# Designing a minibinder against PemK

The target is the bacterial growth inhibitor PemK.

Target sequence: MHKVGDIVLTPFPFTDLSGNKVRPALILGVQGGGDDVAVCFISSIPKNKSHKFDILIDSKDSYFPKTGLKLKSVIKATKIATLDKIVMLGKIGELDDKTMGKVKNVLKTYFEI

Starting binder sequence: QRAYMVDLSDKEQREAFLREAERLLGGTALYKEFKRLKAAGEGDAALEALIQMHFKVFRKRRQ

In silico complex, binder last:
């Protein structure tokens, strides 16, 4: 079952897709009584553009093995995707509460809540 | 569409979502609860309600 804070693999179904690429994504919310899940994507690619709200998942952090990620990564917290849970491939790990708090703070900042 | 993305750094997309949420959900218990939680300073609970509103808006746009 999917829950907020889970890190899952899912196809990346948006513009500039090149075939069947799968990417890690952080669960931000699960629809009550339905099949939709809100996520933001996680990237391991070094960034050429700094974004104020990108959130680091550091491979040196003691929690890192529990994320299921292979490389130092960033959470792209400003780009929220909604996906049908049927397209998700499975859970690979979970995010620690402190980092999840940073993600929530980004979202609250943009919605002034 | 089976997928939909919102760029929160785009003010127009944020404002469009909030306008659409009020238009579609403004009389519902969910929307009233969101407004109450926001006014009470319950940021995490307000965020959860906001995400649930997003799901309802997203499904109506798919119809």
């Amino acid at each position: 079952m999917h829950k907020v804070g889970d890190i899952v693999l899912t196809p990346f179904p948006f513009t500039d897709l090149s075939g069947n690429k799968v990417r890690p994504a952080l669960i931000l919310g699960v629809q009550g009584g339905g099949d939709d899940v809100a996520v933001c994507f996680i990237s391991s690619i070094p960034k050429n553009k700094s974004h104020k709200f990108d959130i680091l998942i550091d491979s040196k952090d003691s929690y890192f093995p529990k994320t299921g990620l292979k490389l130092k990564s960033v959470i792209k917290a400003t780009k929220i995707a909604t996906l049908d849970k049927i397209v998700m491939l499975g859970k690979i790990g979970e995010l620690d509460d402190k980092t999840m708090g940073k993600v929530k703070n980004v979202l609250k900042t943009y919605f002034e809540i | 569409q089976r997928a939909y993305m919102v760029d929160l750094s785009d003010k127009e997309q944020r404002e469009a979502f909030l306008r659409e949420a009020e238009r579609l959900l403004g009389g519902t218990a969910l929307y009233k609860e969101f407004k109450r939680l926001k006014a009470a300073g319950e940021g995490d609970a307000a965020l959860e309600a906001l995400i649930q509103m997003h799901f309802k808006v997203f499904r109506k746009r798919r119809q």

Nothing here is measured: every structure and outcome comes from a predictive model.

## Trial 1

Q: What does D44L do in the binder's third helix?

A: It is a predicted loss and is dropped. D44 forms a salt bridge with target K108, whereas leucine only rests against target K104 and K108. Binder R59 gains a hydrogen bond to target Q31, but the charge pair seems to be worth more.

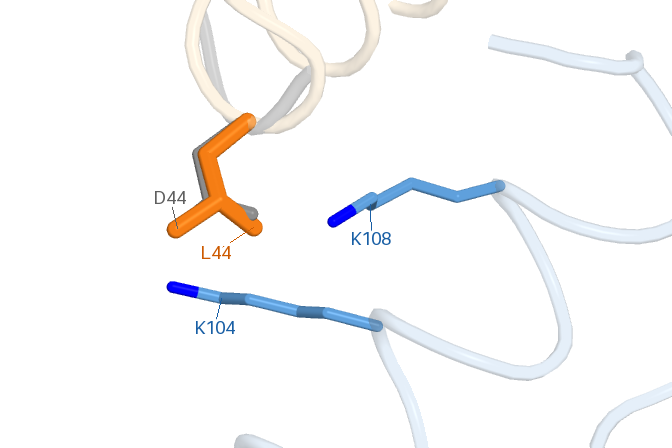
D44L beside target K104 and K108, with the old side chain gray, the new one orange and target residues blue. Throughout, dashed lines are the polar contacts of just the one model drawn; the text counts only contacts that most of the models share.

## Trial 2

Q: How does A46V/I51N fare in the same helix?

A: The variant is less likely to bind, by the model, and is set aside. Position 46 still contacts target I113, and position 51 still only grazes the target. Elsewhere, the losses include the salt bridge from binder D7 to target K79. Polar asparagine may suit these nonpolar surroundings poorly, but either mutation could be responsible.

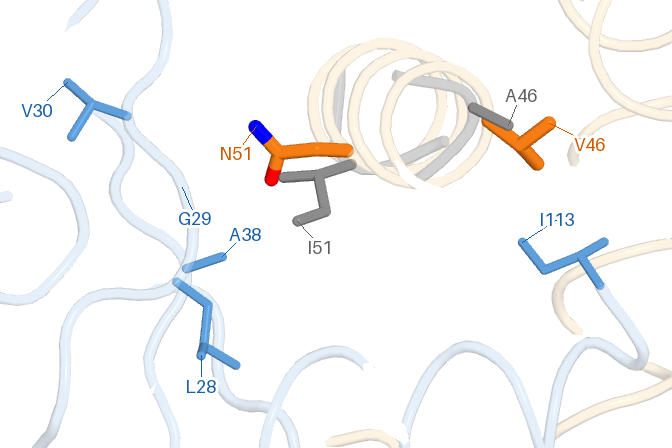
A46V/I51N with target L28, G29, V30, A38 and I113.

## Trial 3

Q: What follows from R14F in the binder's first helix?

A: It is predicted to be damaging, so arginine stays. R14 lies against target Y110 and hydrogen-bonds to its backbone. Phenylalanine touches target Y110 and F111 but cannot make that bond, and binder F17 loses contact with target F111. The new ring may disturb the packing around it.

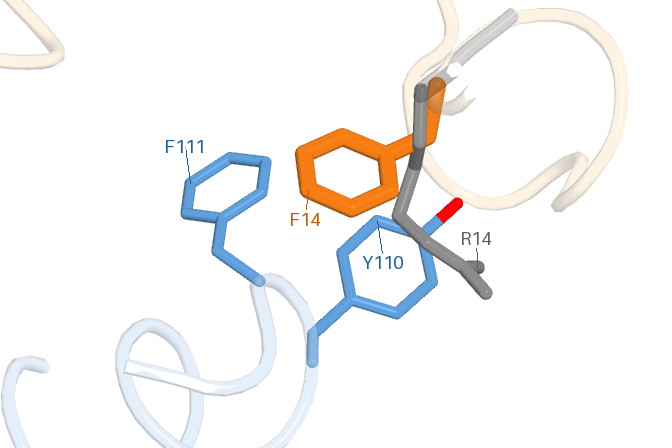
R14F next to target Y110 and F111.

## Trial 4

Q: What is the effect of L8I, in the loop after the binder's strand?

A: It is a predicted gain and becomes the best design so far. Both residues share a backbone hydrogen bond with target T78 and touch target T78, Y110 and F111. Here isoleucine trades contact with target I80 for L107, suggesting that its branching fits this hydrophobic patch better.

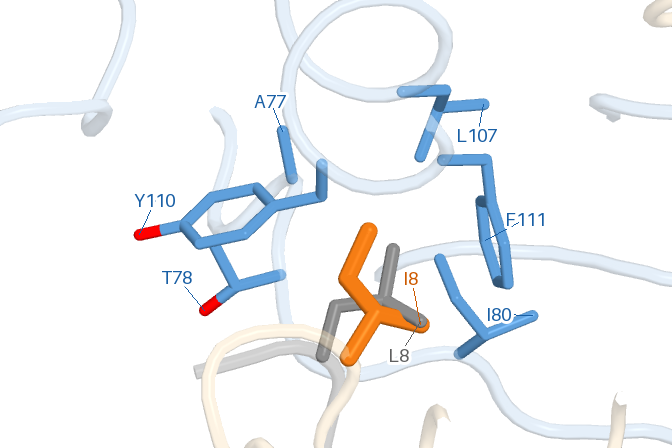
L8I among target T78, I80, L107, Y110 and F111.

## Trial 5

Q: With I8 in place, what does R14L do?

A: It is predicted to be tolerated, with no advantage, and is not kept. Leucine loses the hydrogen bond and packing with target Y110 but still touches F111. New contacts, including binder I8 with target I80 and binder L47 with target F111, may compensate.

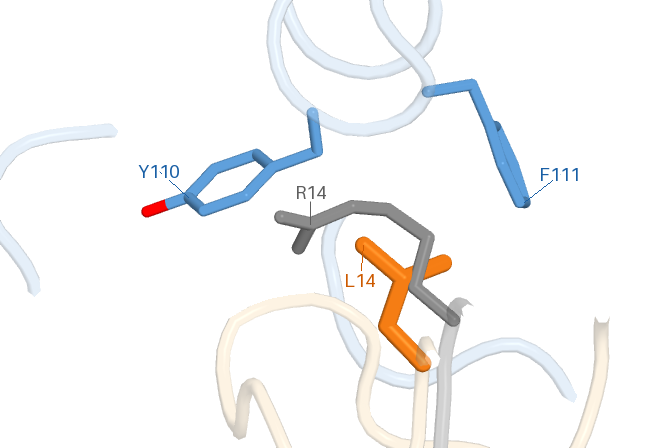
R14L beside target Y110 and F111.

## Trial 6

Q: How does A3M, near the binder's N-terminus, compare?

A: The prediction is about the same, so alanine remains. A3 touches target F14, while the longer methionine instead reaches target P13, F41, A81 and L83. The contacts do not explain why this wider reach brings no benefit.

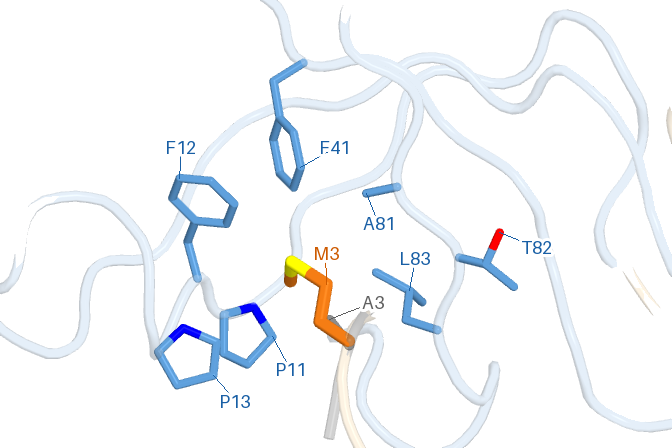
A3M with target P13, F41, A81 and L83.

## Trial 7

Q: What happens with L47F in the binder's third helix?

A: Binding becomes less likely, by the model, and leucine is retained. L47 nestles among target K104, L107, K108 and I113, of which phenylalanine keeps only L107. The rigid ring probably fits this site poorly.

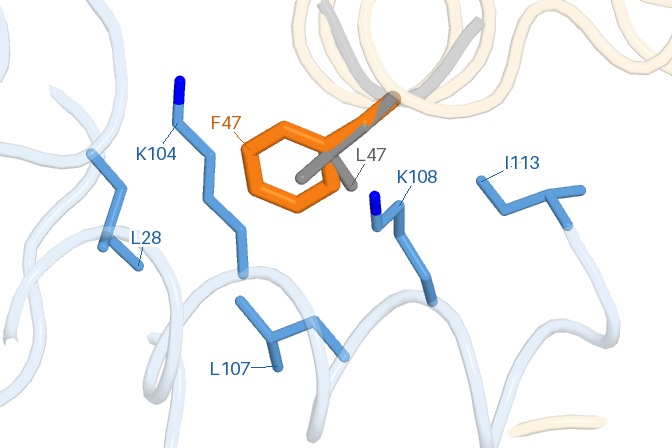
L47F among target K104, L107, K108 and I113.

## Trial 8

Q: What does Q52K change, further along that helix?

A: It is neutral in the model and is not adopted. Q52 hydrogen-bonds to the backbone of target V30 and G32, while lysine finds no lasting partner. Those bonds appear to add little overall.

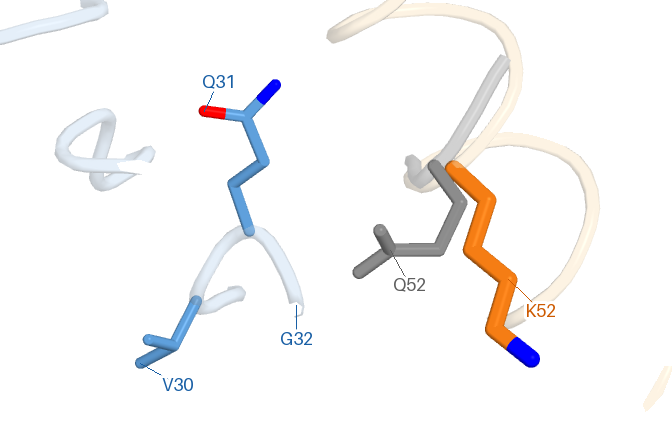
Q52K near target V30, Q31 and G32.

## Trial 9

Q: How does the binder respond to M5V/R14K?

A: The pair brings a predicted loss and is discarded. In the binder's strand, the shorter valine keeps target F14 and A81 but no longer reaches F41 or K79. Binder K14 preserves the hydrogen bond to target Y110 and contact with F111, but stops packing against Y110. Either reduction in packing could be the cause.

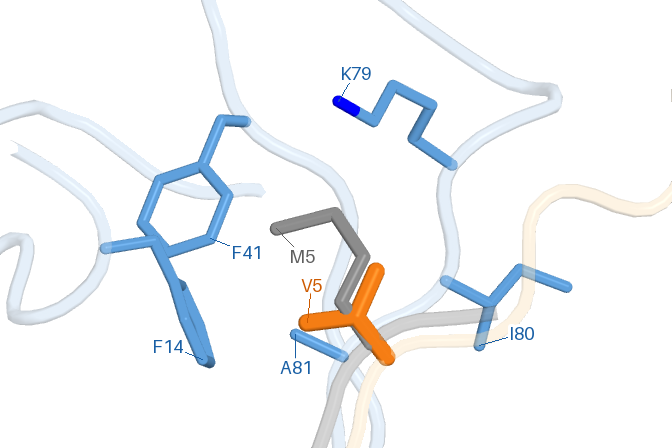
M5V with target F14, F41, K79 and A81.

## Trial 10

Q: What comes of R59P, late in the binder's third helix?

A: It is predicted to be tolerated, and the best design so far is unchanged. The salt bridge to target D36 disappears, and binder F58 loses contact with target D36 and T82. Proline usually disrupts a helix, but may cost little so near the end of the chain.

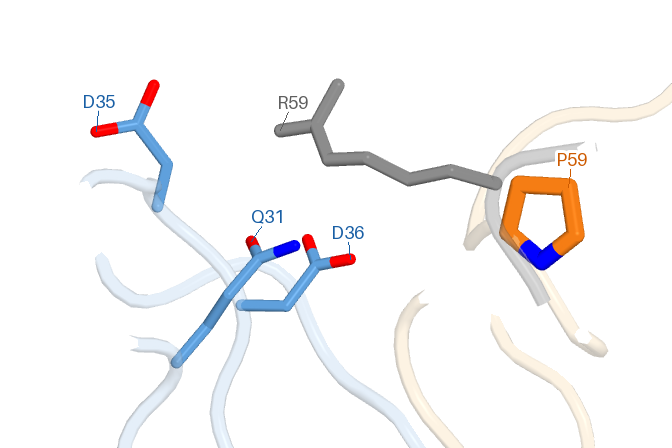
R59P near target Q31, D35 and D36.

## Trial 11

Q: And R62T, at the end of that helix?

A: The model finds binding about as likely, and arginine stays. In the best design so far, R62 only brushes target D36, and threonine makes no stable contact, so there is apparently little to lose.

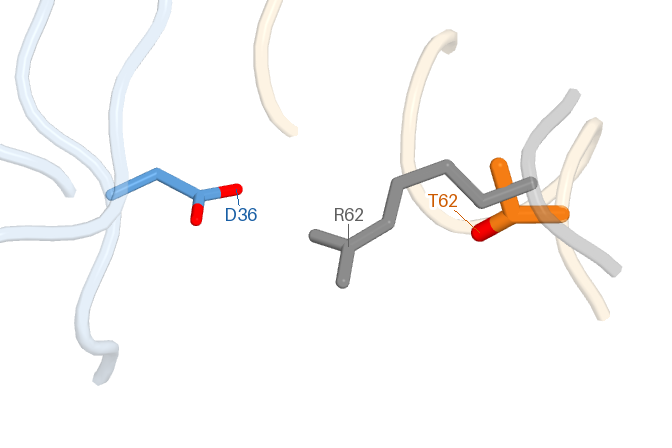
R62T near target D36.

## Trial 12

Q: What is the result of L18I/R59L?

A: There is no clear predicted change, and neither mutation is kept. Isoleucine in the binder's first helix touches target F111 as leucine does. Binder L59 gives up the salt bridge with target D36, which again looks dispensable.

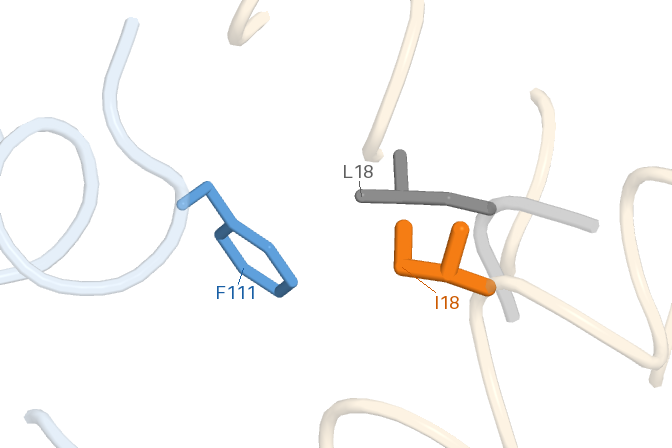
L18I beside target F111.

## Trial 13

Q: How does D7W/I51L turn out?

A: It is a large predicted loss and is rejected. Both positions move beyond glancing contact, binder W7 settling against target K79 and binder L51 against target L28. However, binder Y4 and V6 lose their backbone hydrogen bonds to target T82 and I80. Disrupted strand pairing plausibly explains the outcome, though neither mutation is tested alone.

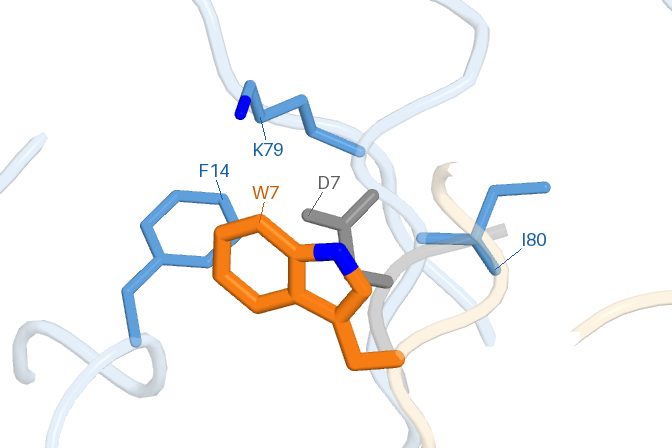
D7W with target F14, K79 and I80, the old binder overlaid on the new pose.

## Trial 14

Q: What does Q52N/K56E do in the binder's third helix?

A: The pair is predicted to be advantageous and joins L8I in the best design so far. N52 gives up the hydrogen bonds to target V30 and G32, and E56 grazes target Q31 where lysine had no consistent contact. Binder H54 gains packing with target I80 and A81, while binder M5 loses target F41. Altered seating or charge may help, but the contacts give no clear explanation and neither mutation can take sole credit.

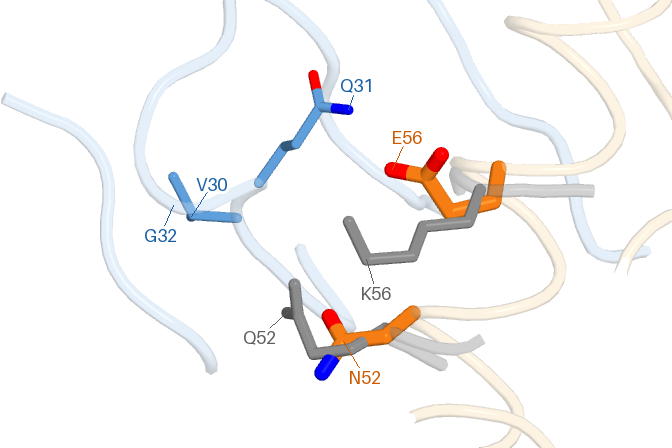
Q52N/K56E near target V30, Q31 and G32.

## Trial 15

Q: On this background, what is the effect of R14V?

A: The variant is far less likely to bind, by the model, so R14 remains. Valine touches target F111 but loses the hydrogen bond and packing with Y110. Binder L18 also parts from target F111, and binder H54 from target I80 and A81. Since leucine was tolerated without that bond, valine's short, β-branched shape, which suits helices poorly, may be the greater problem.

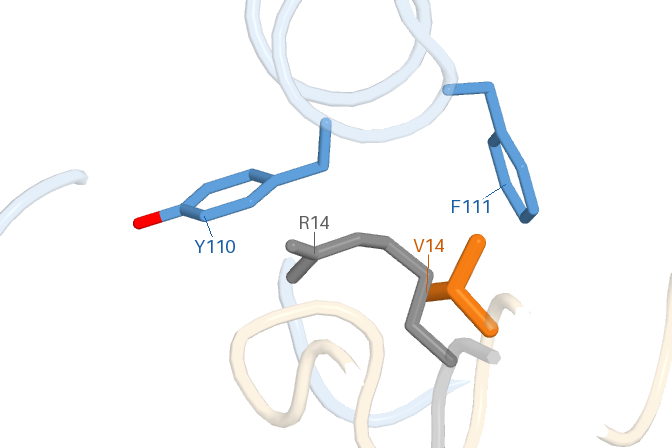
R14V next to target Y110 and F111.

## Trial 16

Q: How does Y4F/I8L fare?

A: It is predicted to be damaging and is not carried forward. Both positions keep their backbone hydrogen bonds, to target T82 and T78 respectively, but L8 lacks isoleucine's contacts with target L107 and Y110. That may account for the loss, though this trial alone cannot separate the mutations.

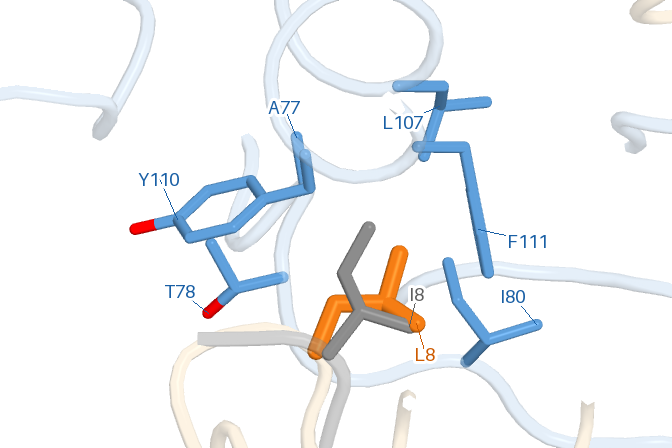
I8L among target T78, I80, L107, Y110 and F111.

## Trial 17

Q: What does I8L do by itself?

A: It causes a large predicted loss, and isoleucine stays. Leucine retains target T78, I80, Y110 and F111 but misses L107, and binder H54 loses target I80. Every comparison at position 8 links isoleucine with reaching target L107, making that a likely reason for the preference. The contacts leave unclear why the loss is smaller alongside Y4F.

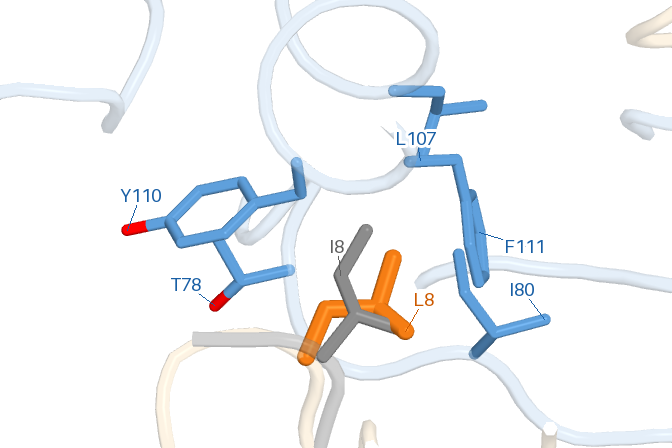
I8L with target T78, I80, L107, Y110 and F111.

## Trial 18

Q: What happens with F55M in the binder's third helix?

A: The design is more likely to bind, by the model, and the mutation is kept. Methionine covers the same target residues as phenylalanine: G29, V30, Q31, D36, V37, A38 and T82. Binder D7 and E56 gain hydrogen bonds to target T78 and Q31 respectively, while binder A46 loses target I113. A flexible chain may follow this surface better than a ring.

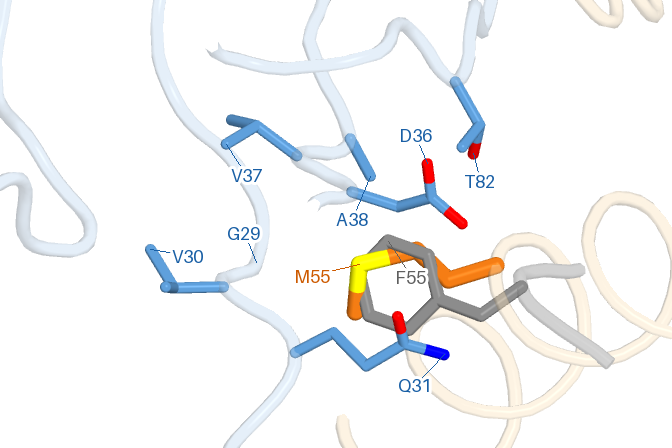
F55M against target G29, V30, Q31, D36, V37, A38 and T82.

## The overall best design

The best design carries L8I/Q52N/F55M/K56E. It is a large predicted gain over the start, and its interface is modelled with confidence.

Final binder sequence: QRAYMVDISDKEQREAFLREAERLLGGTALYKEFKRLKAAGEGDAALEALINMHMEVFRKRRQ

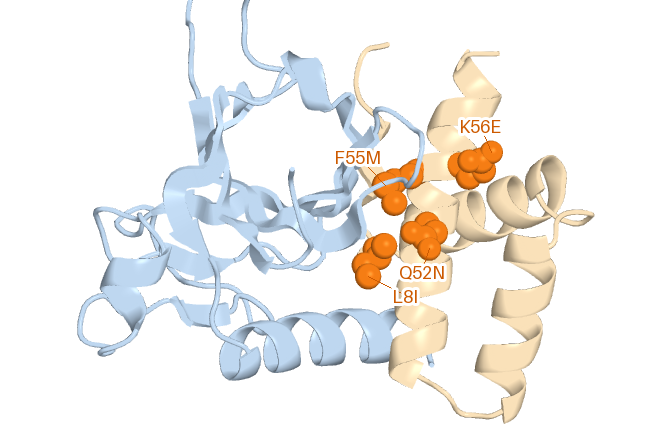
The whole final complex, with the target pale blue, the binder pale orange and side chains that differ from the start as orange spheres.

## What does PemK want from a binder?

The predictions favor backbone pairing of binder positions 4, 6 and 8 with target T82, I80 and T78, supported by hydrophobic side chains of matching shape. Isoleucine is preferred to leucine at binder position 8, where it reaches target L107. Leucine is preferred to phenylalanine at binder 47, against the target's helix, and methionine to phenylalanine at binder 55, across the target's strands.

Around target Y110 and F111, the favored design places nonpolar F17, L18 and L50, together with arginine at position 14, where leucine is also tolerated. An acidic side chain at binder 44 is favored opposite target K108. Binder N52 and E56 are favored as a pair, while positions 3, 59 and 62 accept the substitutions tried.

The predictions argue against phenylalanine or valine at binder 14, against trading the charge at binder 44 for leucine, and against added side-chain packing that comes at the expense of strand pairing.